# Fitting a minibinder to the side of a helical bundle

The site posed a problem of mixed chemistry. Two target helices presented a largely nonpolar surface bordered by charged and polar groups, next to loops with exposed backbone and a run of prolines. A binder had to cover the nonpolar surface while accommodating a rim that interacts well with water.

The target was a four helix bundle protein from unclassified Gemmatimonadota, possibly a single domain of it, and the binder was an 81-residue minibinder. All structures and outcomes here were computational predictions, untested by experiment.

Target sequence: MVAGSVADFRRFLLQARGSAQETLSQLRRVNVTTNEERAKVSTLQSRTVLVLKMLNRLYDHPPPDK

Starting binder sequence: SDEEAEKIIEKLLDKAFPGKPEWRKVFEVLIKIMPKEIAKSALKAYFEQKGIELSDEELEKFVKILQSRDLDVEEFKKKYV

Computed backbone of the complex, before any changes:
Amino acid sequence: MVAGSVADFRRFLLQARGSAQETLSQLRRVNVTTNEERAKVSTLQSRTVLVLKMLNRLYDHPPPDK
Amino acid sequence: SDEEAEKIIEKLLDKAFPGKPEWRKVFEVLIKIMPKEIAKSALKAYFEQKGIELSDEELEKFVKILQSRDLDVEEFKKKYV
Repeated sequence: MVAGSVADFRRFLLQARGSAQETLSQLRRVNVTTNEERAKVSTLQSRTVLVLKMLNRLYDHPPPDK
Repeated sequence: SDEEAEKIIEKLLDKAFPGKPEWRKVFEVLIKIMPKEIAKSALKAYFEQKGIELSDEELEKFVKILQSRDLDVEEFKKKYV
């Protein structure tokens, strides 16, 4: 397969996006019992949302092909 | 060992991004900012499409190595967030 193509890089971005979306879905269903657990879940949700924003932006505006 | 794992991941990255330093840098920053389990899943899926299957132990080691690197994440956030 051709390595280093824009299509190959976008495929990686879509795969990472799918993983992040699944993680958010799982985090929304986690049953937390302590305030520390709740804070950890909230932090992971925020990090995952940030990752999704970056992935969408990079998909729309890929870096230079180099 | 950790030294061997670092050599292996460097070889894998060299093969994945030959002559593509900007894309390699973006890939590495993305792995660094992801929660570990997202990073493992993304790394696994990416190399599987290239015909390289990584065990959970290999993924754990590679993600740990990549996430420990000193990369300018704030510069990338300004560009892409």

Each candidate was made from the working design, the best binder up to that point, and compared with it. Every edit was to the binder.

## 1. Leu30Pro and Met34Ala

Together, Leu30Pro and Met34Ala were predicted to be severely damaging and were discarded. Leu30, in helix 2, had rested against target Met54, Leu55 and Leu58. Met34, in the following loop, had touched target Val51 and hydrogen-bonded through its backbone to target Arg47. The edited binder could not be placed reliably. Proline may have disrupted the helix while alanine removed nonpolar surface, but their effects were not separated.

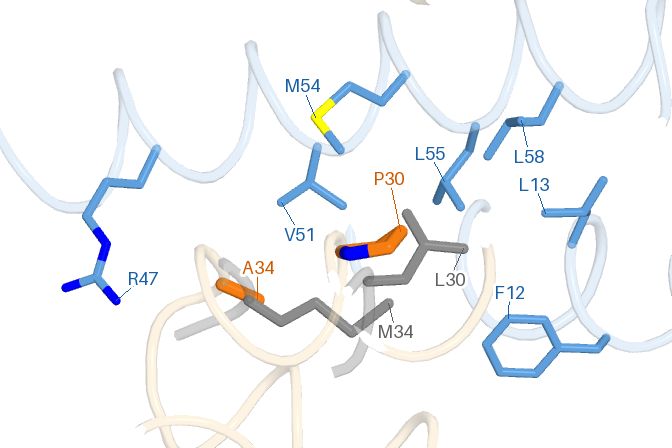
Leu30Pro and Met34Ala near target Arg47, Val51, Met54, Leu55 and Leu58, with old side chains gray, new ones orange and target residues blue. Each close-up shows one of several predicted models, with close polar atoms joined by dashes; the description keeps to bonds found in a majority of the models.

## 2. Gln49Glu and Tyr80Leu

With Gln49Glu and Tyr80Leu, predicted affinity decreased, and neither edit was kept. In helix 3, glutamate exchanged Gln49's hydrogen bonds to target Asp8 and Gln15 for a salt bridge to target Arg11. In helix 5, leucine retained Tyr80's contacts with target Met54 and Leu58 and added Arg57. Either the lost hydrogen bonds or the missing ring could have been responsible.

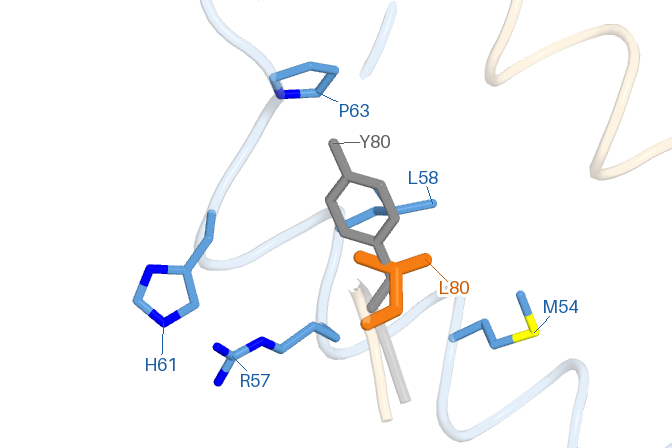
Tyr80Leu beside target Met54, Arg57 and Leu58.

## 3. Met34Phe

Met34Phe made predicted binding weaker, so methionine stayed. The loop residue kept its contacts and also reached target Ala16 and Leu55. However, binder Leu30 and Tyr80 lost target Met54, and binder Ile33 lost target Val51. The rigid ring may have made room for itself at its neighbours' expense.

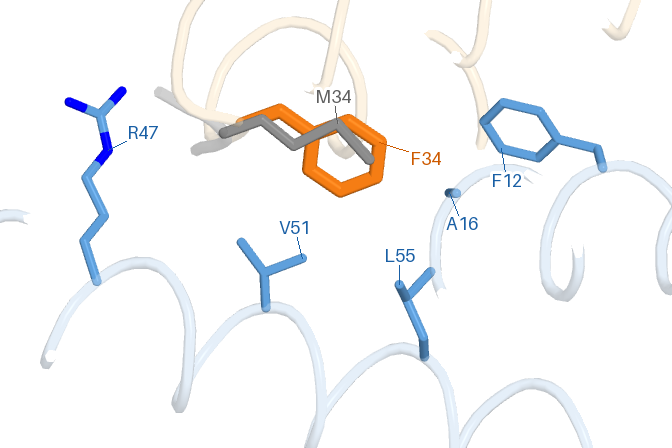
Met34Phe with target Ala16, Arg47, Val51 and Leu55.

## 4. Glu22Arg

Glu22Arg was predicted to be advantageous and entered the working design. Near the start of helix 2, glutamate had made a backbone-to-backbone hydrogen bond with target Lys66. Arginine lay against target Pro64 and Lys66 and hydrogen-bonded to the backbone of Asp65 and Lys66. The gain could have come from these contacts or from removing a negative charge near target Asp65.

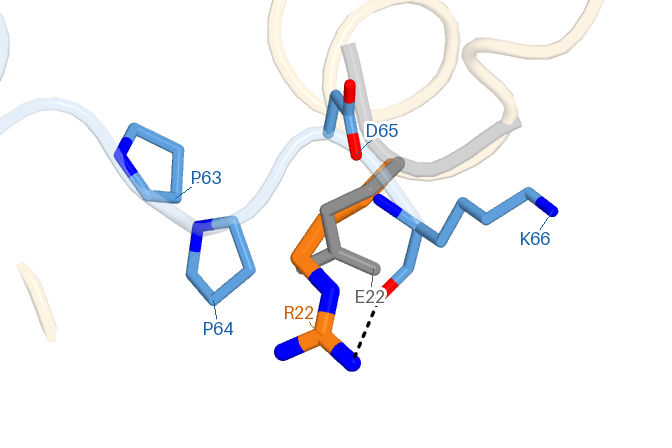
Glu22Arg alongside target Pro63, Pro64, Asp65 and Lys66.

## 5. Pro18Asn and Lys20Asn

The loop edits Pro18Asn and Lys20Asn decreased predicted affinity and were dropped. Pro18 had only grazed target Ala3 and Gly4, and its replacement found no lasting partner. At position 20, a salt bridge to target Asp65 became a hydrogen bond, and contact with target Gly4 disappeared. Losing the charge pair was a plausible cause, as was losing proline's stiffening of the loop.

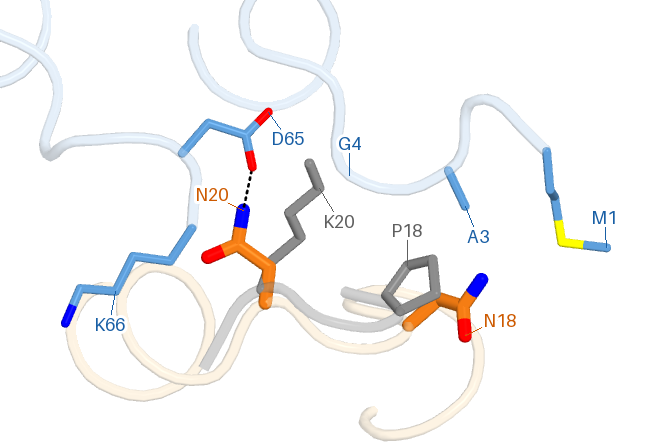
Pro18Asn and Lys20Asn near target Ala3, Gly4 and Asp65.

## 6. Tyr46His

Tyr46His was predicted to be tolerated, without a gain, so tyrosine remained. This helix 3 residue had touched target Asp8, Arg11 and Phe12 and hydrogen-bonded to Asp8. Histidine kept only the Phe12 contact, suggesting that the interactions with the charged rim contributed little. Exposed hydrogen bonds often add little because water competes for them.

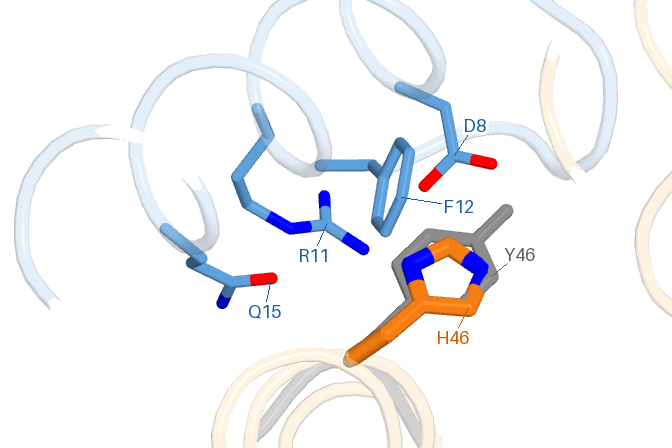
Tyr46His with target Asp8, Arg11, Phe12 and Gln15.

## 7. Ala42Met

After Ala42Met, predicted binding was much weaker, and the candidate was set aside. Alanine in helix 3 had sat against target Ala16, and methionine reached target Phe12 as well. Elsewhere, hydrogen bonds from the binder's backbone to target Gly4, Gln15 and Asp65 were lost. The longer side chain probably wedged apart surfaces that alanine had allowed to meet.

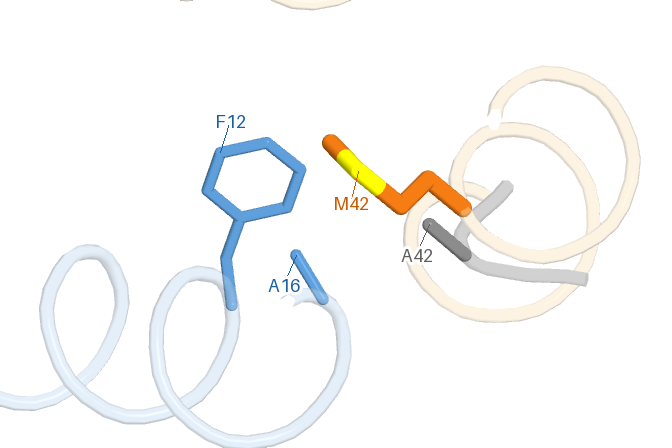
Ala42Met beside target Phe12 and Ala16.

## 8. Lys77Phe

Lys77Phe was predicted to be damaging and was not retained. In helix 5, lysine had touched target Leu50, whereas phenylalanine met target Met54. Binder Val81 also lost target Leu50, and the backbone of binder Met34 lost its hydrogen bond to target Arg47. The new nonpolar contact apparently did not repay these disturbances.

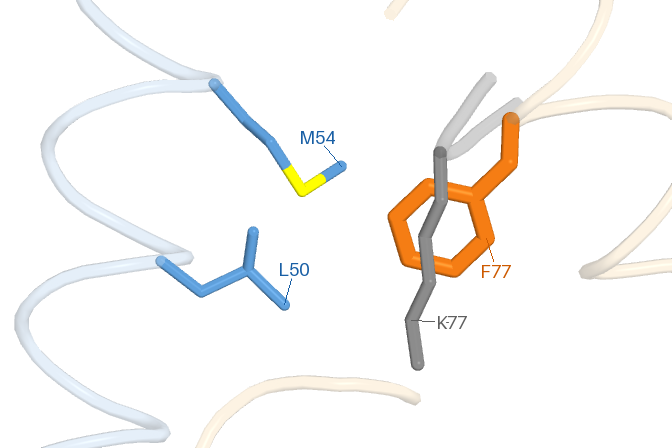
Lys77Phe near target Leu50 and Met54.

## 9. Trp23Tyr and Ile38Val

With Trp23Tyr and Ile38Val, predicted affinity increased, and both were carried forward. In helix 2, tyrosine gave up tryptophan's contacts with target Ser5 and Pro64 but kept Gly4, Val6, Phe9, Pro63 and Asp65. In helix 3, valine lost target Thr48 but still met Ser19, Ala20 and Thr23. Binder Lys20 gained a hydrogen bond to the backbone of target Gly4. Smaller side chains may have allowed closer seating, though neither edit could be credited alone.

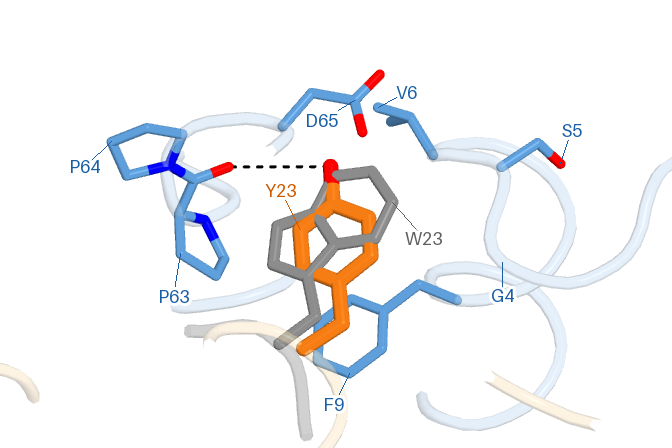
Trp23Tyr among target Gly4, Val6, Phe9, Pro63 and Asp65.

## 10. Ala42Phe and Tyr46Leu

Combining Ala42Phe with Tyr46Leu sharply decreased predicted affinity, leaving the working design unchanged. Phe42 added target Phe12 to its Ala16 contact, while Leu46 kept target Phe12 but lost Asp8. Binder contacts with target Ala3 and Gly4 also fell away. The resemblance to Ala42Met suggested crowding at position 42, although leucine may have contributed.

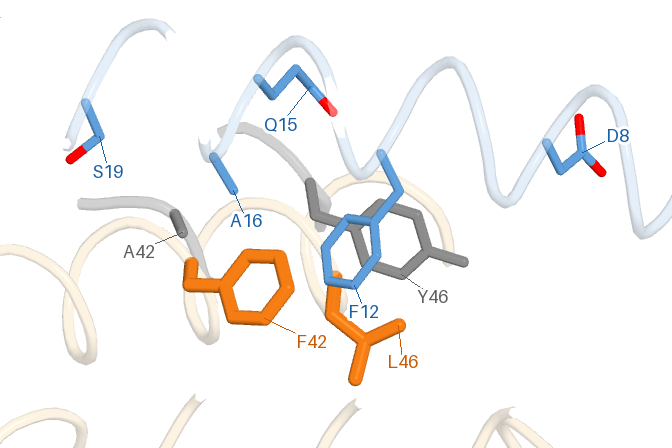
Ala42Phe and Tyr46Leu with target Asp8, Phe12 and Ala16.

## 11. Lys20Arg

Lys20Arg left predicted binding about the same, and lysine was kept. Arginine preserved the salt bridge to target Asp65 and the hydrogen bond to target Gly4, adding a bond to the Asp65 backbone. Either long, positive side chain seemed to serve this loop position.

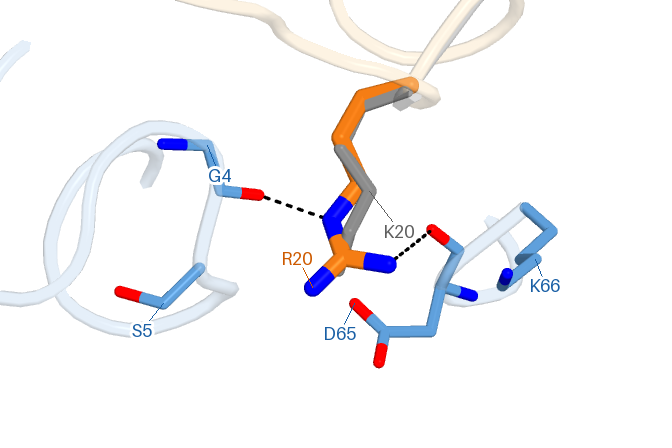
Lys20Arg near target Gly4, Ser5, Asp65 and Lys66.

## 12. Val26Ala

Val26Ala made predicted binding stronger and joined the working design. Valine in helix 2 had touched target Phe9 and Leu58, while alanine touched only Phe9. Helix 5 contacts shifted too: binder Phe76 gained target Leu58, binder Lys77 moved from target Leu50 to Met54, and binder Tyr80 lost target Met54 and Arg57. The local contacts did not explain the gain, but less bulk may have let the helices settle better.

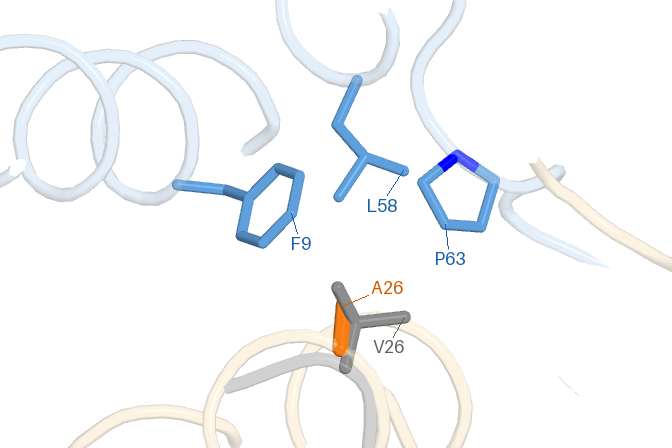
Val26Ala beside target Phe9, Leu58 and Pro63.

## 13. Tyr23Asp

Tyr23Asp was predicted to be highly damaging and was rejected. Tyrosine had spanned target Gly4, Val6, Phe9, Pro63 and Asp65. Aspartate packed only against Phe9 and brought a negative charge close to Asp65. Lost packing and charge repulsion probably acted together.

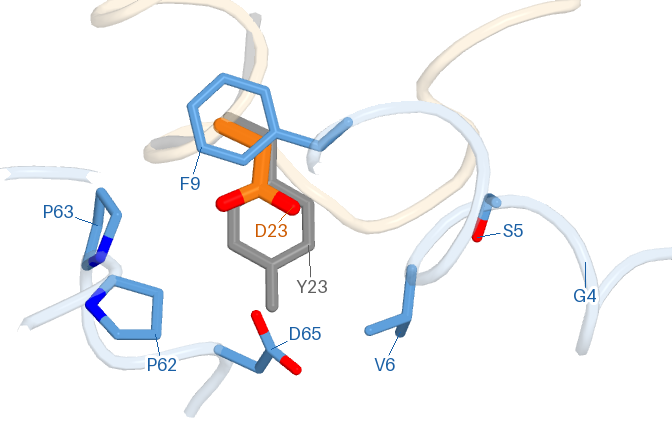
Tyr23Asp with target Val6, Phe9, Pro63 and Asp65.

## 14. Tyr23Leu

With Tyr23Leu, predicted binding was weaker, so tyrosine stayed. Leucine kept most of the ring's partners, exchanging target Gly4 for Ser5, but binder Lys20 lost its hydrogen bond to target Gly4. The penalty was smaller than for aspartate, suggesting that nonpolar bulk met part of the need and that an aromatic ring fitted better.

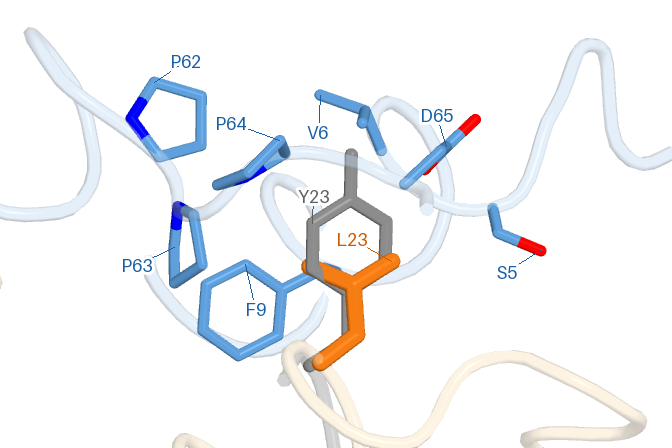
Tyr23Leu among target Ser5, Val6, Phe9, Pro63 and Asp65.

## 15. Leu30Ala

Leu30Ala decreased predicted affinity and was not adopted. Alanine touched target Phe12 but no longer reached Met54, Leu55 or Leu58. New contacts from binder Val29 to target Met54 and from binder Ile31 to target Phe12 did not compensate. Leucine's length seemed necessary to cover this nonpolar patch.

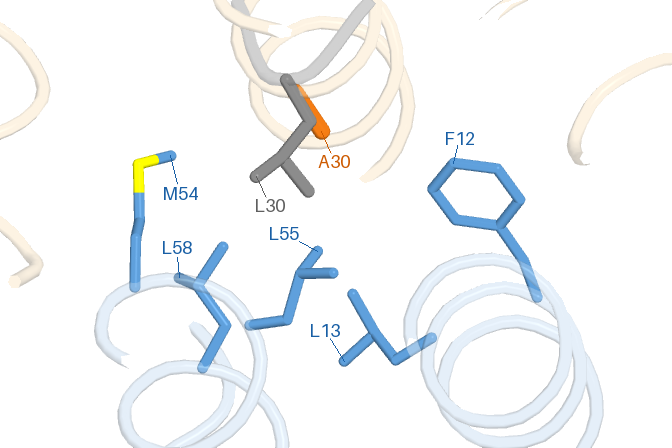
Leu30Ala near target Phe12, Met54, Leu55 and Leu58.

## 16. Phe27Trp

Phe27Trp made predicted binding far weaker, and phenylalanine remained. Both rings met target Phe12 from helix 2. With tryptophan, however, binder Ala16 and Lys20 lost their hydrogen bonds to target Gly4, and binder Pro18 lost target Ala3. The larger ring may have shifted the binder against the target's N-terminal loop.

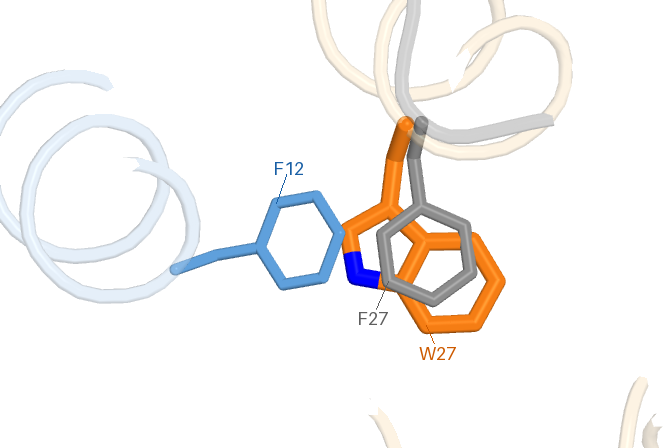
Phe27Trp beside target Phe12.

## 17. Tyr80Phe

Tyr80Phe was predicted to be tolerated but offered no advantage and was not kept. By this stage Tyr80 lay against target Pro63 and Pro64, and phenylalanine did likewise. Aromatic faces pack well against proline rings, and the hydroxyl appeared dispensable.

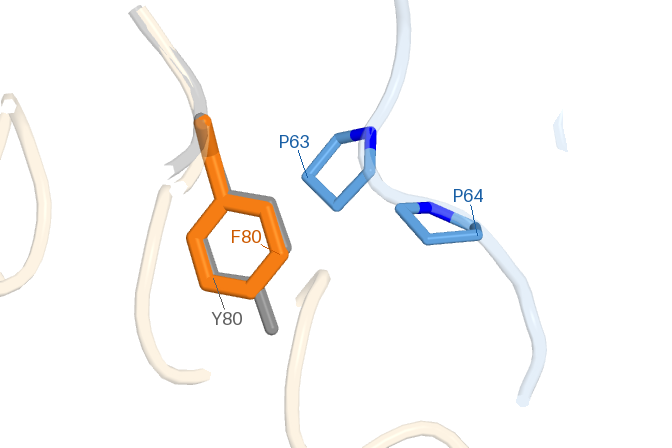
Tyr80Phe with target Pro63 and Pro64.

## 18. Arg22Gln

After Arg22Gln, predicted affinity was essentially unchanged, so arginine stayed. Glutamine still touched target Pro64 and Lys66 but lost the hydrogen bonds to their backbone and the contact with Pro63. The earlier benefit of Glu22Arg therefore probably owed more to removing glutamate than to anything unique to arginine.

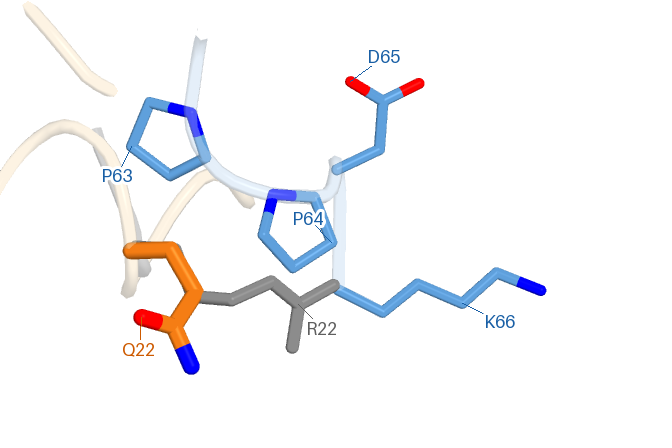
Arg22Gln alongside target Pro63, Pro64, Asp65 and Lys66.

## What this target wants from a binder

The best design was candidate 12, carrying Glu22Arg, Trp23Tyr, Val26Ala and Ile38Val. Its predicted binding was far stronger than that of the starting design, and its interface was modelled with confidence.

Final binder sequence: SDEEAEKIIEKLLDKAFPGKPRYRKAFEVLIKIMPKEVAKSALKAYFEQKGIELSDEELEKFVKILQSRDLDVEEFKKKYV

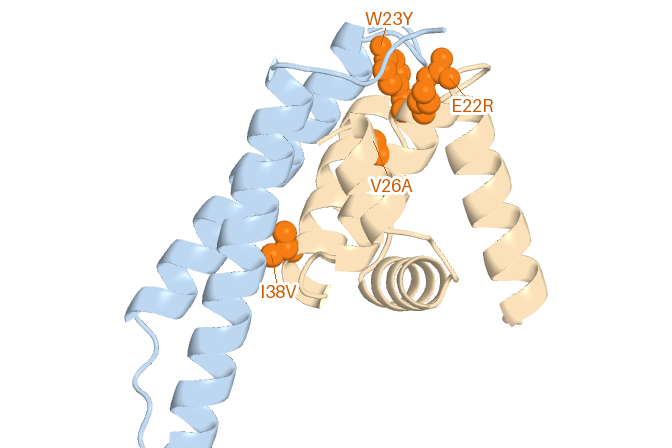
The final complex, with the target pale blue, the binder pale orange and side chains that differ from the start as orange spheres.

The predictions favored a nonpolar centre with closely matched side-chain sizes. Binder position 23 did best with an aromatic ring between target Phe9 and Pro63, position 27 with phenylalanine against target Phe12, and position 30 with leucine over target Met54, Leu55 and Leu58. Flexible methionine suited position 34, beside target Val51. Alanine was preferred at positions 26 and 42, facing target Phe9 and Ala16 respectively. Valine at 38 was supported only in combination with Tyr23.

At the rim, the predictions allowed more freedom: lysine or arginine at binder position 20 to pair with target Asp65, arginine or glutamine at 22, tyrosine or histidine at 46, and tyrosine or phenylalanine at 80. They disfavored acidic residues at 22 and 23, shortening Leu30, phenylalanine at 77, and extra bulk at 27, 34 or 42, where larger side chains kept or added local contacts while others were lost across the interface.